This document explores what a good antibody partner for a four helix bundle protein from Bacteroidota looks like. Every structure and every binding effect here is a computed prediction; nothing was measured.

Target sequence: MKSHKDLDIYNLAFEYAVEVHKLTLKLPKYELYEQGSQVRRSSKSIKDNIIEGYGRKAYKNDFIKFLIYAYASLLECKSQLEMISQLYPDLEVESMIVKYDELGAKIYKFTNYVESNWKTNR

Starting design, VH then VL: VH: QVQLVQSGAEVKKPGSSVKVSCKASGGSFSNYDVIWVRQAPGQGLEWMGRIDFDTGTTNYAQKFQGRVTITADKSTTTAYMELSSLRSEDTAVYYCARTGFEGGSIIIGDWGQGTLVTVSS VL: DIQMTQSPSTLSASVGDRVTITCRASQSILNFLAWYQQKPGKAPKLLIYKASSLYSGVPSRFSGSGSGTEFTLTISSLQPDDFATYYCQQLLLLPRTFGQGTKLEIK

Predicted starting complex, target first:
């Protein structure tokens, strides 16, 4: 790997954060700064944790730690999208939830791959 | 160096079912997806479905939804694909494949040898 | 479902030729595209992943390019072993659809 952009999980997390940002602009005005703000922050946090883990990848346990944080941010983001789906069914948020389910599985599997394949003294 | 070994060729009558096995040898399915792809004679590759080998979570192409069942047996490192209500147009070679990692990318690099299923009356 | 369309369906060429096969997605798939080679009676063999990355053991005369909706597989100097059918596949969304294939034949 030469860059964090070689990570499938980073590229997907980035693309999905852009999609979530655009989706939240369709919410009622008062939600833009409430639920919209929350889910914009959590969706961007996924990629931010992945890139922080990548920056620490020389240390296996640090890389894994930030991949776990990315997964936790993903769960937060999904929960917020599920709430929005219940309150605003016309926004068709469910396709994003399915995308995040798949991304979550990818982060989990990549974390296990790092656990098995990274050699480090920490 | 994983080898995916599939069960042997089968001849089936319309309306019956077939169950094809895919066993990992010299490796594992743990932490990977097993996918199923078919190819009718003279035709292209057609994605059928996948299973997360560890969790059992499946996804199927809409064309096969309701007729295909993909399962995993962790104790034998074997995945299965069962296709029901067979028709003559289901005559094909059925391949299993395993995902893998090439650096930070998920690839499909390990394929079984294929299993010919012939549906004829 | 994302539709993957290859062109041409059949391509006739001679040893030493430079050949180009294209693959078009019905919507953006970023760079989540793989190319496969398949010979009669054999399973597909991975050539290119992530649109442009050469898989281990694949000869350097194979190259891939593109992103978004338009992708190209190029063989710079065709060898006898390269006469086969080529498939693209998108790996962004489920189902992971394949193109219909391009048969590369000797002229």
């Amino acid at each position: 790997m030469k860059s964090h952009k070689d990570l499938d999980i980073y590229n997907l997390a980035f693309e999905y954060a852009v999609e979530v940002h655009k989706l939240t602009l369709k919410l009622p005005k008062y939600e833009l700064y409430e639920q919209g703000s929350q889910v914009r922050r959590s969706s961007k946090s996924i990629k931010d944790n992945i890139i922080e883990g990548y920056g620490r990848k020389a240390y296996k346990n640090d890389f894994i730690k930030f991949l776990i944080y990315a997964y936790a941010s993903l769960l937060e983001c999904k929960s917020q999208l599920e709430m929005i789906s219940q309150l605003y069914p016309d926004l068709e948020v469910e396709s994003m939830i399915v995308k995040y389910d798949e991304l979550g599985a990818k982060i989990y599997k990549f974390t296990n791959y790092v656990e098995s394949n990274w050699k480090t003294n920490r | 160096q994983v080898q995916l070994v599939q069960s042997g060729a089968e001849v089936k009558k319309p309306g019956s079912s077939v169950k094809v096995s895919c066993k990992a040898s010299g490796g594992s399915f743990s932490n990977y997806d097993v996918i199923w792809v078919r190819q009718a004679p003279g035709q292209g590759l057609e994605w059928m479905g996948r299973i997360d080998f560890d969790t059992g979570t499946t996804n199927y192409a809409q064309k096969f939804q309701g007729r295909v069942t993909i399962t995993a047996d962790k104790s034998t490192t074997t995945a299965y694909m069962e296709l029901s209500s067979l028709r003559s147009e289901d005559t094909a070679v059925y391949y299993c494949a395993r995902t893998g990692f090439e650096g930070g990318s998920i690839i499909i690099g390990d394929w079984g040898q294929g299993t010919l299923v012939t549906v004829s009356s | 479902d994302i539709q993957m369309t290859q062109s041409p369906s059949t391509l006739s060429a001679s040893v030493g030729d430079r050949v180009t096969i294209t693959c078009r997605a019905s919507q953006s798939i970023l760079n989540f595209l793989a190319w496969y080679q398949q010979k009669p009676g054999k399973a597909p063999k991975l050539l290119i992943y992530k649109a442009s990355s050469l898989y281990s053991g694949v000869p350097s005369r194979f190259s891939g390019s593109g992103s978004g909706t338009e992708f190209t597989l190029t063989i710079s100097s065709l060898q006898p072993d390269d006469f086969a059918t080529y498939y693209c596949q998108q790996l962004l969304l489920l189902p992971r659809t394949f193109g219909q294939g391009t048969k590369l034949e000797i002229k």

Residues are numbered sequentially along each chain. The starting design sits across target helices, with a loop contact at M1 and L7. In VH, D33 and D52 form salt bridges with the target's K109, F101 packs against K109, F110 and Y113, and the loop at G104, S105 and I106 hydrogen-bonds to D8. In VL, L30 rests on E15, F32 covers D8, N11 and L12, K50 pairs with D6, and R96 pairs with E102. This design is the first incumbent. Each candidate below edits the incumbent of the moment and replaces it only if predicted to bind better.

### Candidate 1: VL 32 and 94

Q: Judge the variant with F to I at VL position 32 and L to S at VL position 94. F32 packs on the target's D8, N11 and L12, while L94 only grazes E102. Does predicted binding to the target drop?

A: Yes, it is predicted to drop, and the incumbent stays. I32 still packs on D8 and L12 but not N11, and S94 gains hydrogen bonds to E102 through both backbone and side chain. The contacts do not explain the loss, and the two edits are not separated.

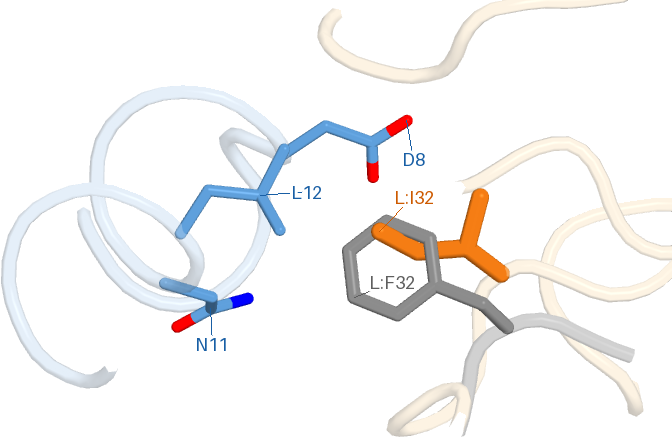
F to I at VL position 32, with the old side chain in gray, the new one in orange and target residues D8, N11 and L12 in blue. Throughout, dashed lines are the polar contacts of just the one model drawn; the discussion ignores those that don't recur across predictions.

### Candidate 2: VL 32 and 96

Q: Weaker or stronger: the binder with F to V at VL position 32 and R to W at VL position 96? F32 packs on D8, N11 and L12; R96 forms a salt bridge with E102, though it also sits near the like-charged K106.

A: Weaker, by prediction; the incumbent stays. V32 merely brushes L12, and W96 merely brushes K106. Probably the smaller V covers too little of the target, but the lost salt bridge may matter too.

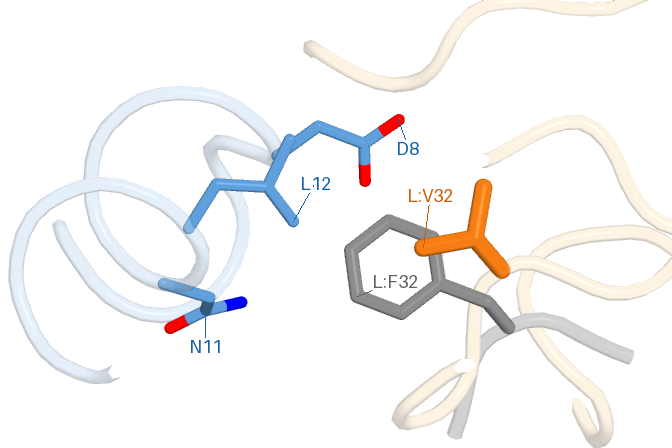
F to V at VL position 32, shown with target residues D8, N11 and L12.

### Candidate 3: VH 31, VL 32 and 94

Q: How do N to W at VH position 31, F to R at VL position 32 and L to N at VL position 94 look for binding? N31 hydrogen-bonds to N112 and the backbone of K109 and packs on both residues. F32 packs on D8, N11 and L12, and L94 lies at the edge of E102.

A: Poor; predicted binding deteriorates badly, and the incumbent stays. The modelled pose is too uncertain to read new contacts from. One possible factor is R32, which puts a charge where an uncharged ring had packed beside L12.

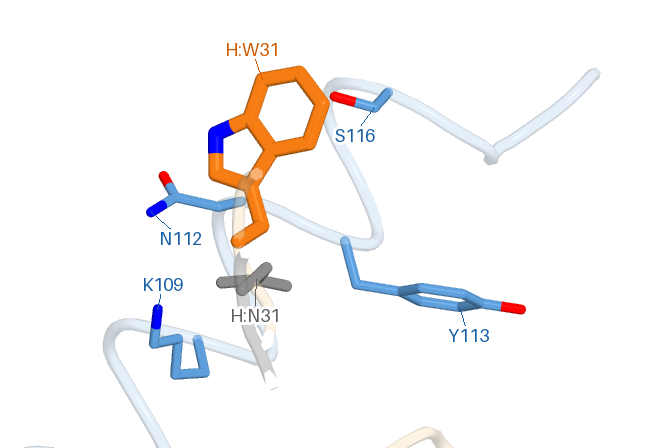
N to W at VH position 31, shown with target residues K109, N112, Y113 and S116.

### Candidate 4: VH 52 and VL 32

Q: Assume D to L at VH position 52 and F to Y at VL position 32 were introduced. D52 forms a salt bridge with K109, and F32 packs on D8, N11 and L12. Is binding to the target predicted to drop?

A: Yes, and by a large margin, so the incumbent stays. Again there is no reliable pose to inspect. L52 has no charge to offer K109, which is a likely cost, but the share owed to Y32 is unknown.

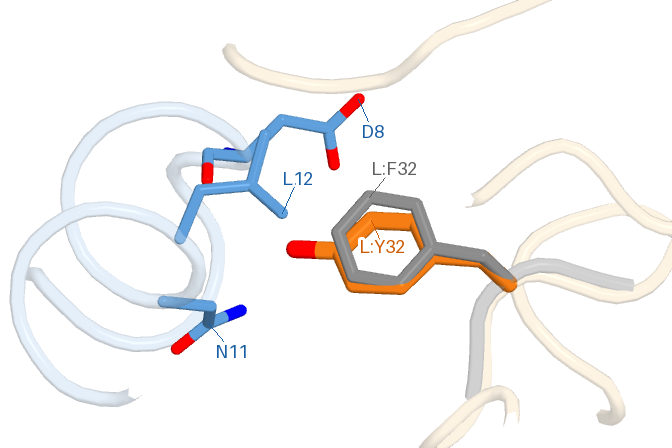
F to Y at VL position 32, laid onto the earlier design's pose, with target residues D8, N11 and L12.

### Candidate 5: VH 28 and 106

Q: Do S to T at VH position 28 and I to E at VH position 106 strengthen the binding of the binder to the target? S28 has no steady target contact; I106 makes a backbone hydrogen bond to D8.

A: Yes, predicted binding strengthens, and both edits carry forward in a new incumbent. T28 still touches nothing steadily, and E106 only skims D8. Elsewhere, VH N31 trades its K109 contacts and its N112 hydrogen bond for one to S116, while in VL the L91 backbone bonds to K106 and L92 packs on L12. E106's negative charge may suit the nearby lysines K106 and K109, though no salt bridge appears in this model.

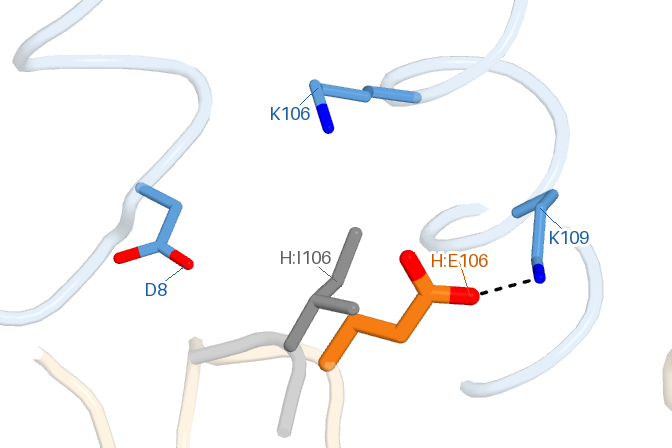
I to E at VH position 106, shown with target residues D8, K106 and K109.

### Candidate 6: VL 32 and 91

Q: Tighter or looser predicted binding after F to K at VL position 32 and L to Q at VL position 91? In the new incumbent, F32 packs on D8 and L12, and L91 makes a backbone hydrogen bond to K106.

A: Looser, so the incumbent stays. K32 keeps the packing and adds a salt bridge with D8 and a hydrogen bond to N11; Q91 keeps its backbone bond. Perhaps placing a charge against the greasy L12 costs more than the new polar contacts return.

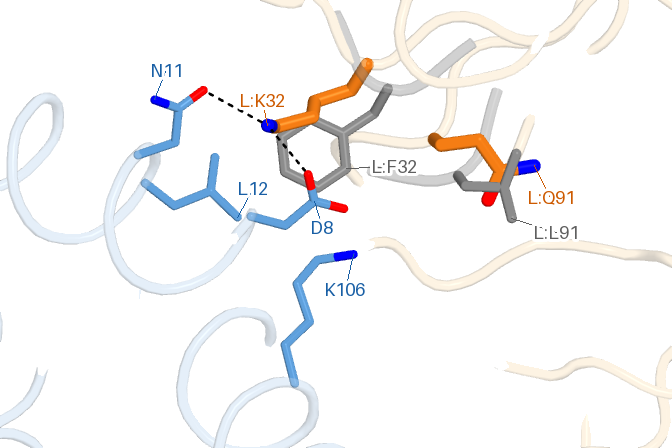
F to K at VL position 32 and L to Q at VL position 91, shown with target residues D8, N11, L12 and K106.

### Candidate 7: VH 105, VL 32 and 96

Q: Judge the variant with S to Q at VH position 105, F to L at VL position 32 and R to D at VL position 96. S105 hydrogen-bonds to D8, F32 packs on D8 and L12, and R96 pairs with E102 while lying near K106. Does predicted binding drop?

A: Yes, it drops sharply, and the incumbent stays. Q105 packs on D8 instead of bonding to it, L32 keeps F32's contacts, and D96 has no steady contact. Reversing the charge at VL 96 opposite the acidic E102 is a likely contributor.

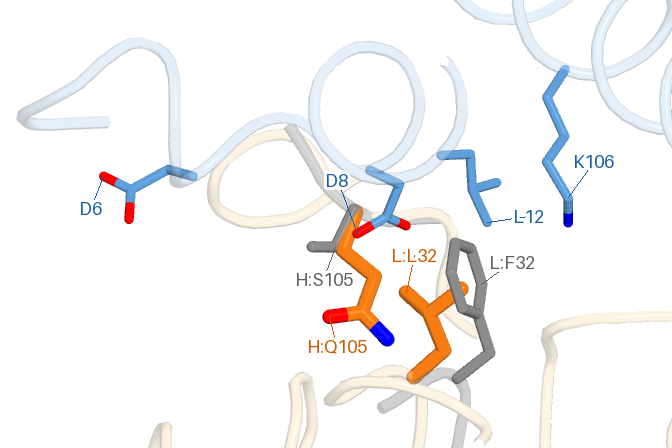
F to L at VL position 32 and S to Q at VH position 105, shown with target residues D6, D8, L12 and K106.

### Candidate 8: VH 101, VL 32 and 50

Q: Weaker or stronger: the binder with F to R at VH position 101, F to Y at VL position 32 and K to R at VL position 50? F101 packs on K109, F110 and Y113; F32 packs on D8 and L12; K50 forms a salt bridge with D6.

A: Much weaker, by prediction, and the incumbent stays. The pose is too doubtful to show what replaces those contacts. R101 would bring a positive charge towards K109 in place of an aromatic ring, which probably hurts.

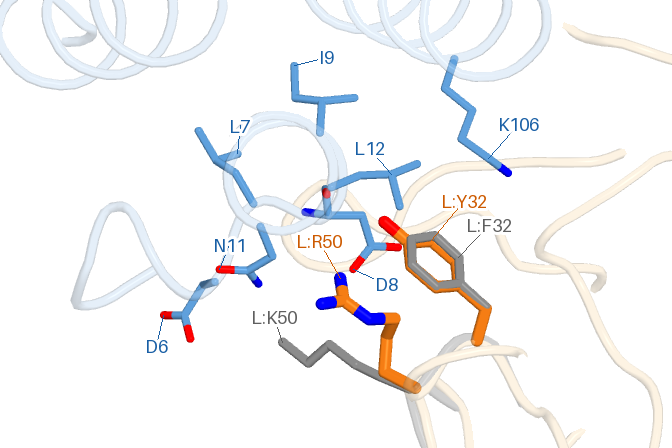
F to Y at VL position 32 and K to R at VL position 50, laid onto the earlier design's pose, with target residues D6, L7, D8, I9, N11, L12 and K106.

### Candidate 9: VH 103 and VL 30

Q: How do G to Y at VH position 103 and L to A at VL position 30 look for binding? G103 lightly touches M1, F110 and Y113, and L30 packs on E15.

A: Poor; predicted binding falls a long way, and the incumbent stays. Y103 packs on L7 and W118, A30 hardly reaches E15, and the neighbouring VH F101 loses its packing on F110 and Y113. The bulk of Y103 may be what displaces F101.

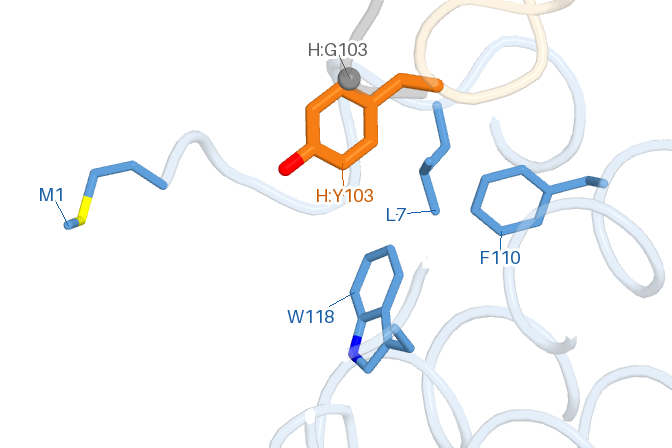
G to Y at VH position 103, shown with target residues M1, L7, F110 and W118.

### Candidate 10: VH 104, VL 91 and 92

Q: Assume G to N at VH position 104, L to W at VL position 91 and L to A at VL position 92 were introduced. G104 shares a backbone-to-backbone hydrogen bond with D8, the L91 backbone bonds to K106, and L92 packs on L12. Is binding predicted to drop?

A: Yes, heavily; the incumbent stays. N104 packs on L7 and loses the D8 bond, W91 only skirts E102 and K106, and A92 makes only light contacts. A side chain at 104 may not fit where G did, and A92 is also small for covering L12.

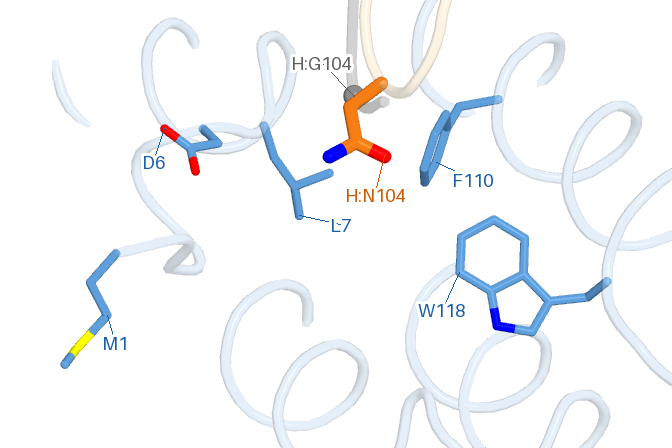
G to N at VH position 104, shown with target residues M1, D6, L7, F110 and W118.

### Candidate 11: VH 33 and VL 91

Q: Do D to E at VH position 33 and L to F at VL position 91 strengthen the binding? D33 forms a salt bridge with K109, and the L91 backbone bonds to K106.

A: No, predicted binding stays about the same, and the incumbent is kept. E33 retains the salt bridge and also packs on K109; F91 retains the backbone bond. The likely reason is that E carries the same negative charge as D.

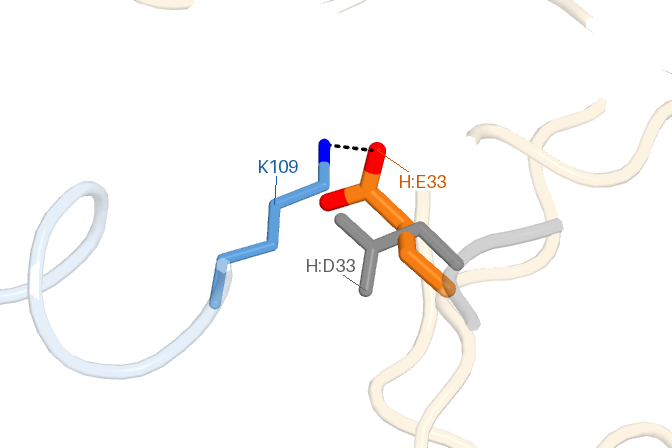
D to E at VH position 33, shown with target residue K109.

### Candidate 12: VL 32 and 93

Q: Tighter or looser predicted binding after F to I at VL position 32 and L to I at VL position 93? F32 packs on D8 and L12, and L93 packs on E102.

A: Neither, really, so the incumbent stays. Both new residues keep the old packing, and VL L30 now reaches L12 as well. Both edits swap one greasy side chain for another, which fits the level result.

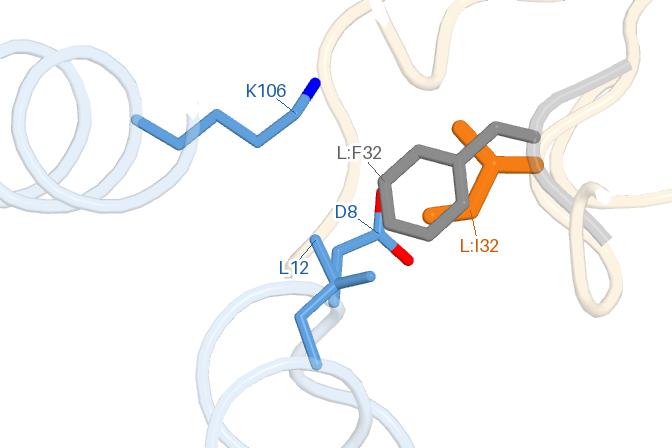
F to I at VL position 32, shown with target residues D8, L12 and K106.

### Candidate 13: VH 99, 103 and 104

Q: Judge the variant with T to Q at VH position 99, G to L at VH position 103 and G to S at VH position 104. T99 has no steady contact, G103 lightly touches M1, F110 and Y113, and G104 shares its backbone bond with D8. Does predicted binding drop?

A: Yes, by a wide margin, and the incumbent stays. Q99 remains idle, L103 packs on M1, and S104 hydrogen-bonds to the backbones of D8 and I9 and packs on I9 and F110. VH F101 again loses F110 and Y113, perhaps because the added side chains crowd the loop.

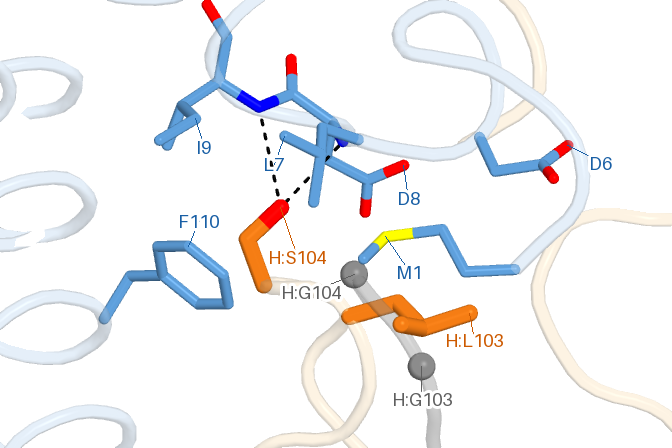
G to S at VH position 104 and G to L at VH position 103, shown with target residues M1, D6, L7, D8, I9 and F110.

### Candidate 14: VH 32 and VL 32

Q: Weaker or stronger: the binder with Y to D at VH position 32 and F to I at VL position 32? Y32 in VH has no steady target contact; F32 in VL packs on D8 and L12.

A: Stronger, by prediction, and both edits carry forward in a new incumbent. VH D32 comes just within reach of K109, and VL I32 keeps the packing on D8 and L12. A negative charge near the positive K109 is a plausible help, though the pair is not separated.

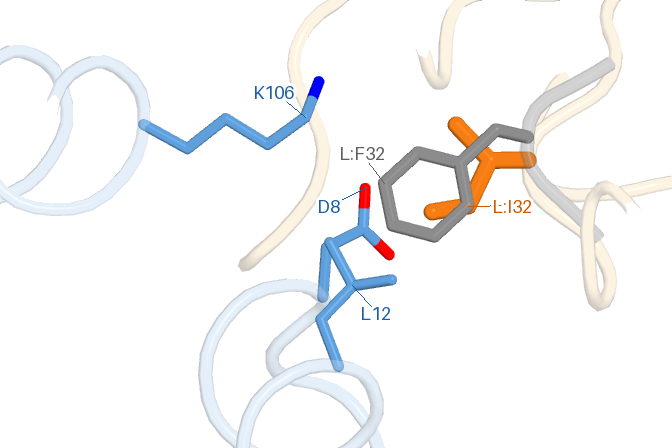
F to I at VL position 32, shown with target residues D8, L12 and K106.

### Candidate 15: VL 30, 31 and 96

Q: How do L to M at VL position 30, N to M at VL position 31 and R to Q at VL position 96 look for binding? L30 packs on L12 and E15, N31 skims D8, and R96 pairs with E102 near K106.

A: Unremarkable, with predicted binding about unchanged; the incumbent stays. M30 adds N11 to its packing, while M31 and Q96 have no steady contact. VH E106 gains a salt bridge with K109 as VH D52 loses one, so charge gains and losses may roughly cancel.

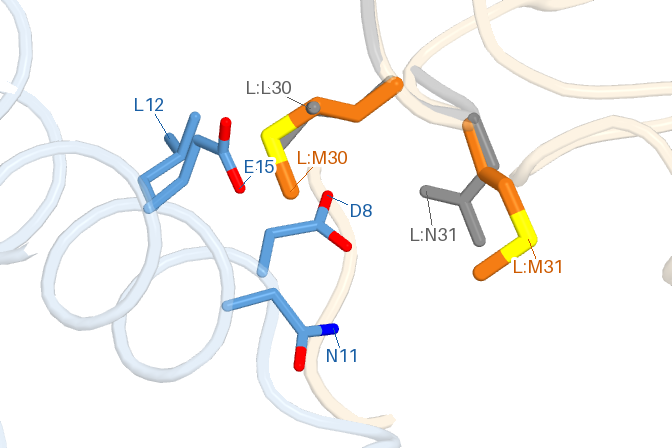
L to M at VL position 30 and N to M at VL position 31, shown with target residues D8, N11, L12 and E15.

### Candidate 16: VL 30, 31 and 94

Q: Assume L to F at VL position 30, N to D at VL position 31 and L to S at VL position 94 were introduced. L30 packs on L12 and E15, N31 skims D8, and L94 packs on E102 and bonds to it through its backbone. Is binding predicted to drop?

A: No, it is predicted to rise, and all three edits carry forward in a new incumbent. F30 packs on L12, E15 and Y16, and S94 adds a side-chain hydrogen bond to E102 while keeping the backbone one. D31 sits near the like-charged D8, an apparent drawback. The larger, aromatic F30 probably helps by covering more of the helix, but no edit was tested alone.

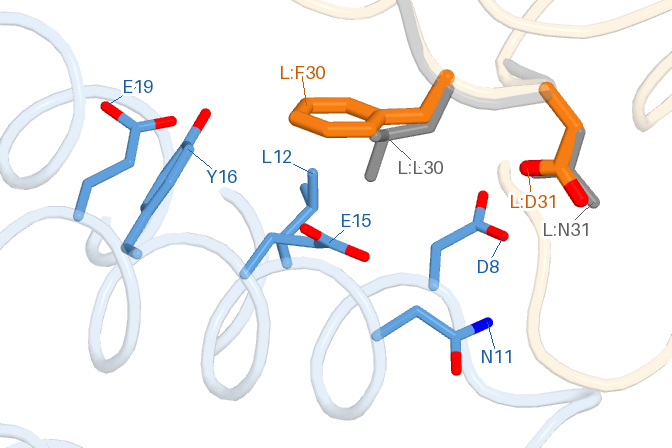
L to F at VL position 30 and N to D at VL position 31, shown with target residues D8, N11, L12, E15, Y16 and E19.

### Candidate 17: VH 33 and 104, VL 92

Q: Do D to P at VH position 33, G to N at VH position 104 and L to A at VL position 92 strengthen the binding? D33 forms a salt bridge with K109, G104 shares its backbone bond with D8, and L92 packs on L12 and bonds to K106 through its backbone.

A: No, predicted binding gets much weaker, and the incumbent stays. P33 packs on K109 without a salt bridge, N104 packs on L7, and A92 only brushes E102 and K106. P's lack of charge opposite K109 is a likely part of the loss.

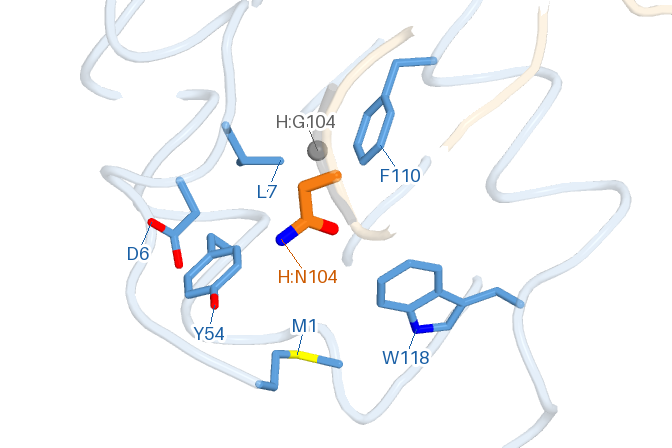
G to N at VH position 104, shown with target residues M1, D6, L7, Y54, F110 and W118.

### The overall best

The overall best is the incumbent set by candidate 16, predicted to bind far better than the starting design. It carries T28, D32 and E106 in VH, and F30, D31, I32 and S94 in VL.

Final design, VH then VL: VH: QVQLVQSGAEVKKPGSSVKVSCKASGGTFSNDDVIWVRQAPGQGLEWMGRIDFDTGTTNYAQKFQGRVTITADKSTTTAYMELSSLRSEDTAVYYCARTGFEGGSEIIGDWGQGTLVTVSS VL: DIQMTQSPSTLSASVGDRVTITCRASQSIFDILAWYQQKPGKAPKLLIYKASSLYSGVPSRFSGSGSGTEFTLTISSLQPDDFATYYCQQLLLSPRTFGQGTKLEIK

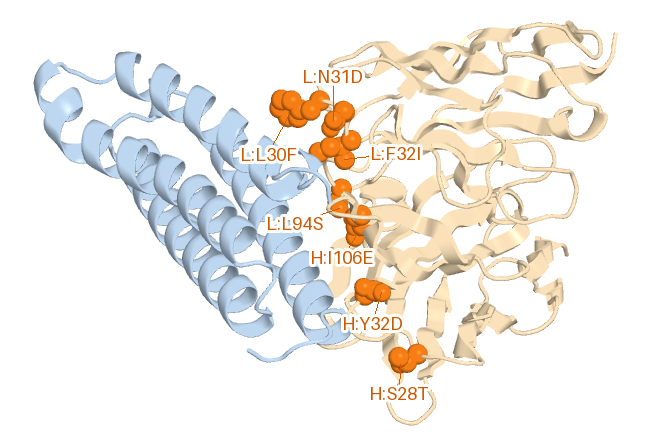
The whole final complex, with the target in pale blue, the binder in pale orange and the side chains that differ from the start as orange spheres.

### What this target wants from a binder

The predictions favor an acidic side chain at VH 33 to meet K109: E does about as well as D there, while P appears only in a much weaker candidate. They favor an aromatic F at VH 101 against F110 and Y113, and G at VH 103 and 104. Every candidate with a side chain added at either glycine fares far worse, though always alongside other edits. S at VH 105 can hydrogen-bond to D8, and E at VH 106 sits well near the lysines.

In VL, the predictions favor greasy cover over L12: a large side chain at 30, with F in the best design, I at 32, and L at 92. I32 has a mixed history, so its benefit depends on its companions or remains uncertain. S at VL 94 can bond to E102, but it too appears in both a weaker and a stronger candidate. At VL 96, Q is tolerated in company, whereas D goes with a large loss.

What to avoid, on these predictions, is a positive charge at VL 32 or VH 101, an acid at VL 96 facing E102, bulk at the VH glycines, and shrinking VL 92 to A. Because edits nearly always came in groups, these are leanings to test one at a time, not settled rules.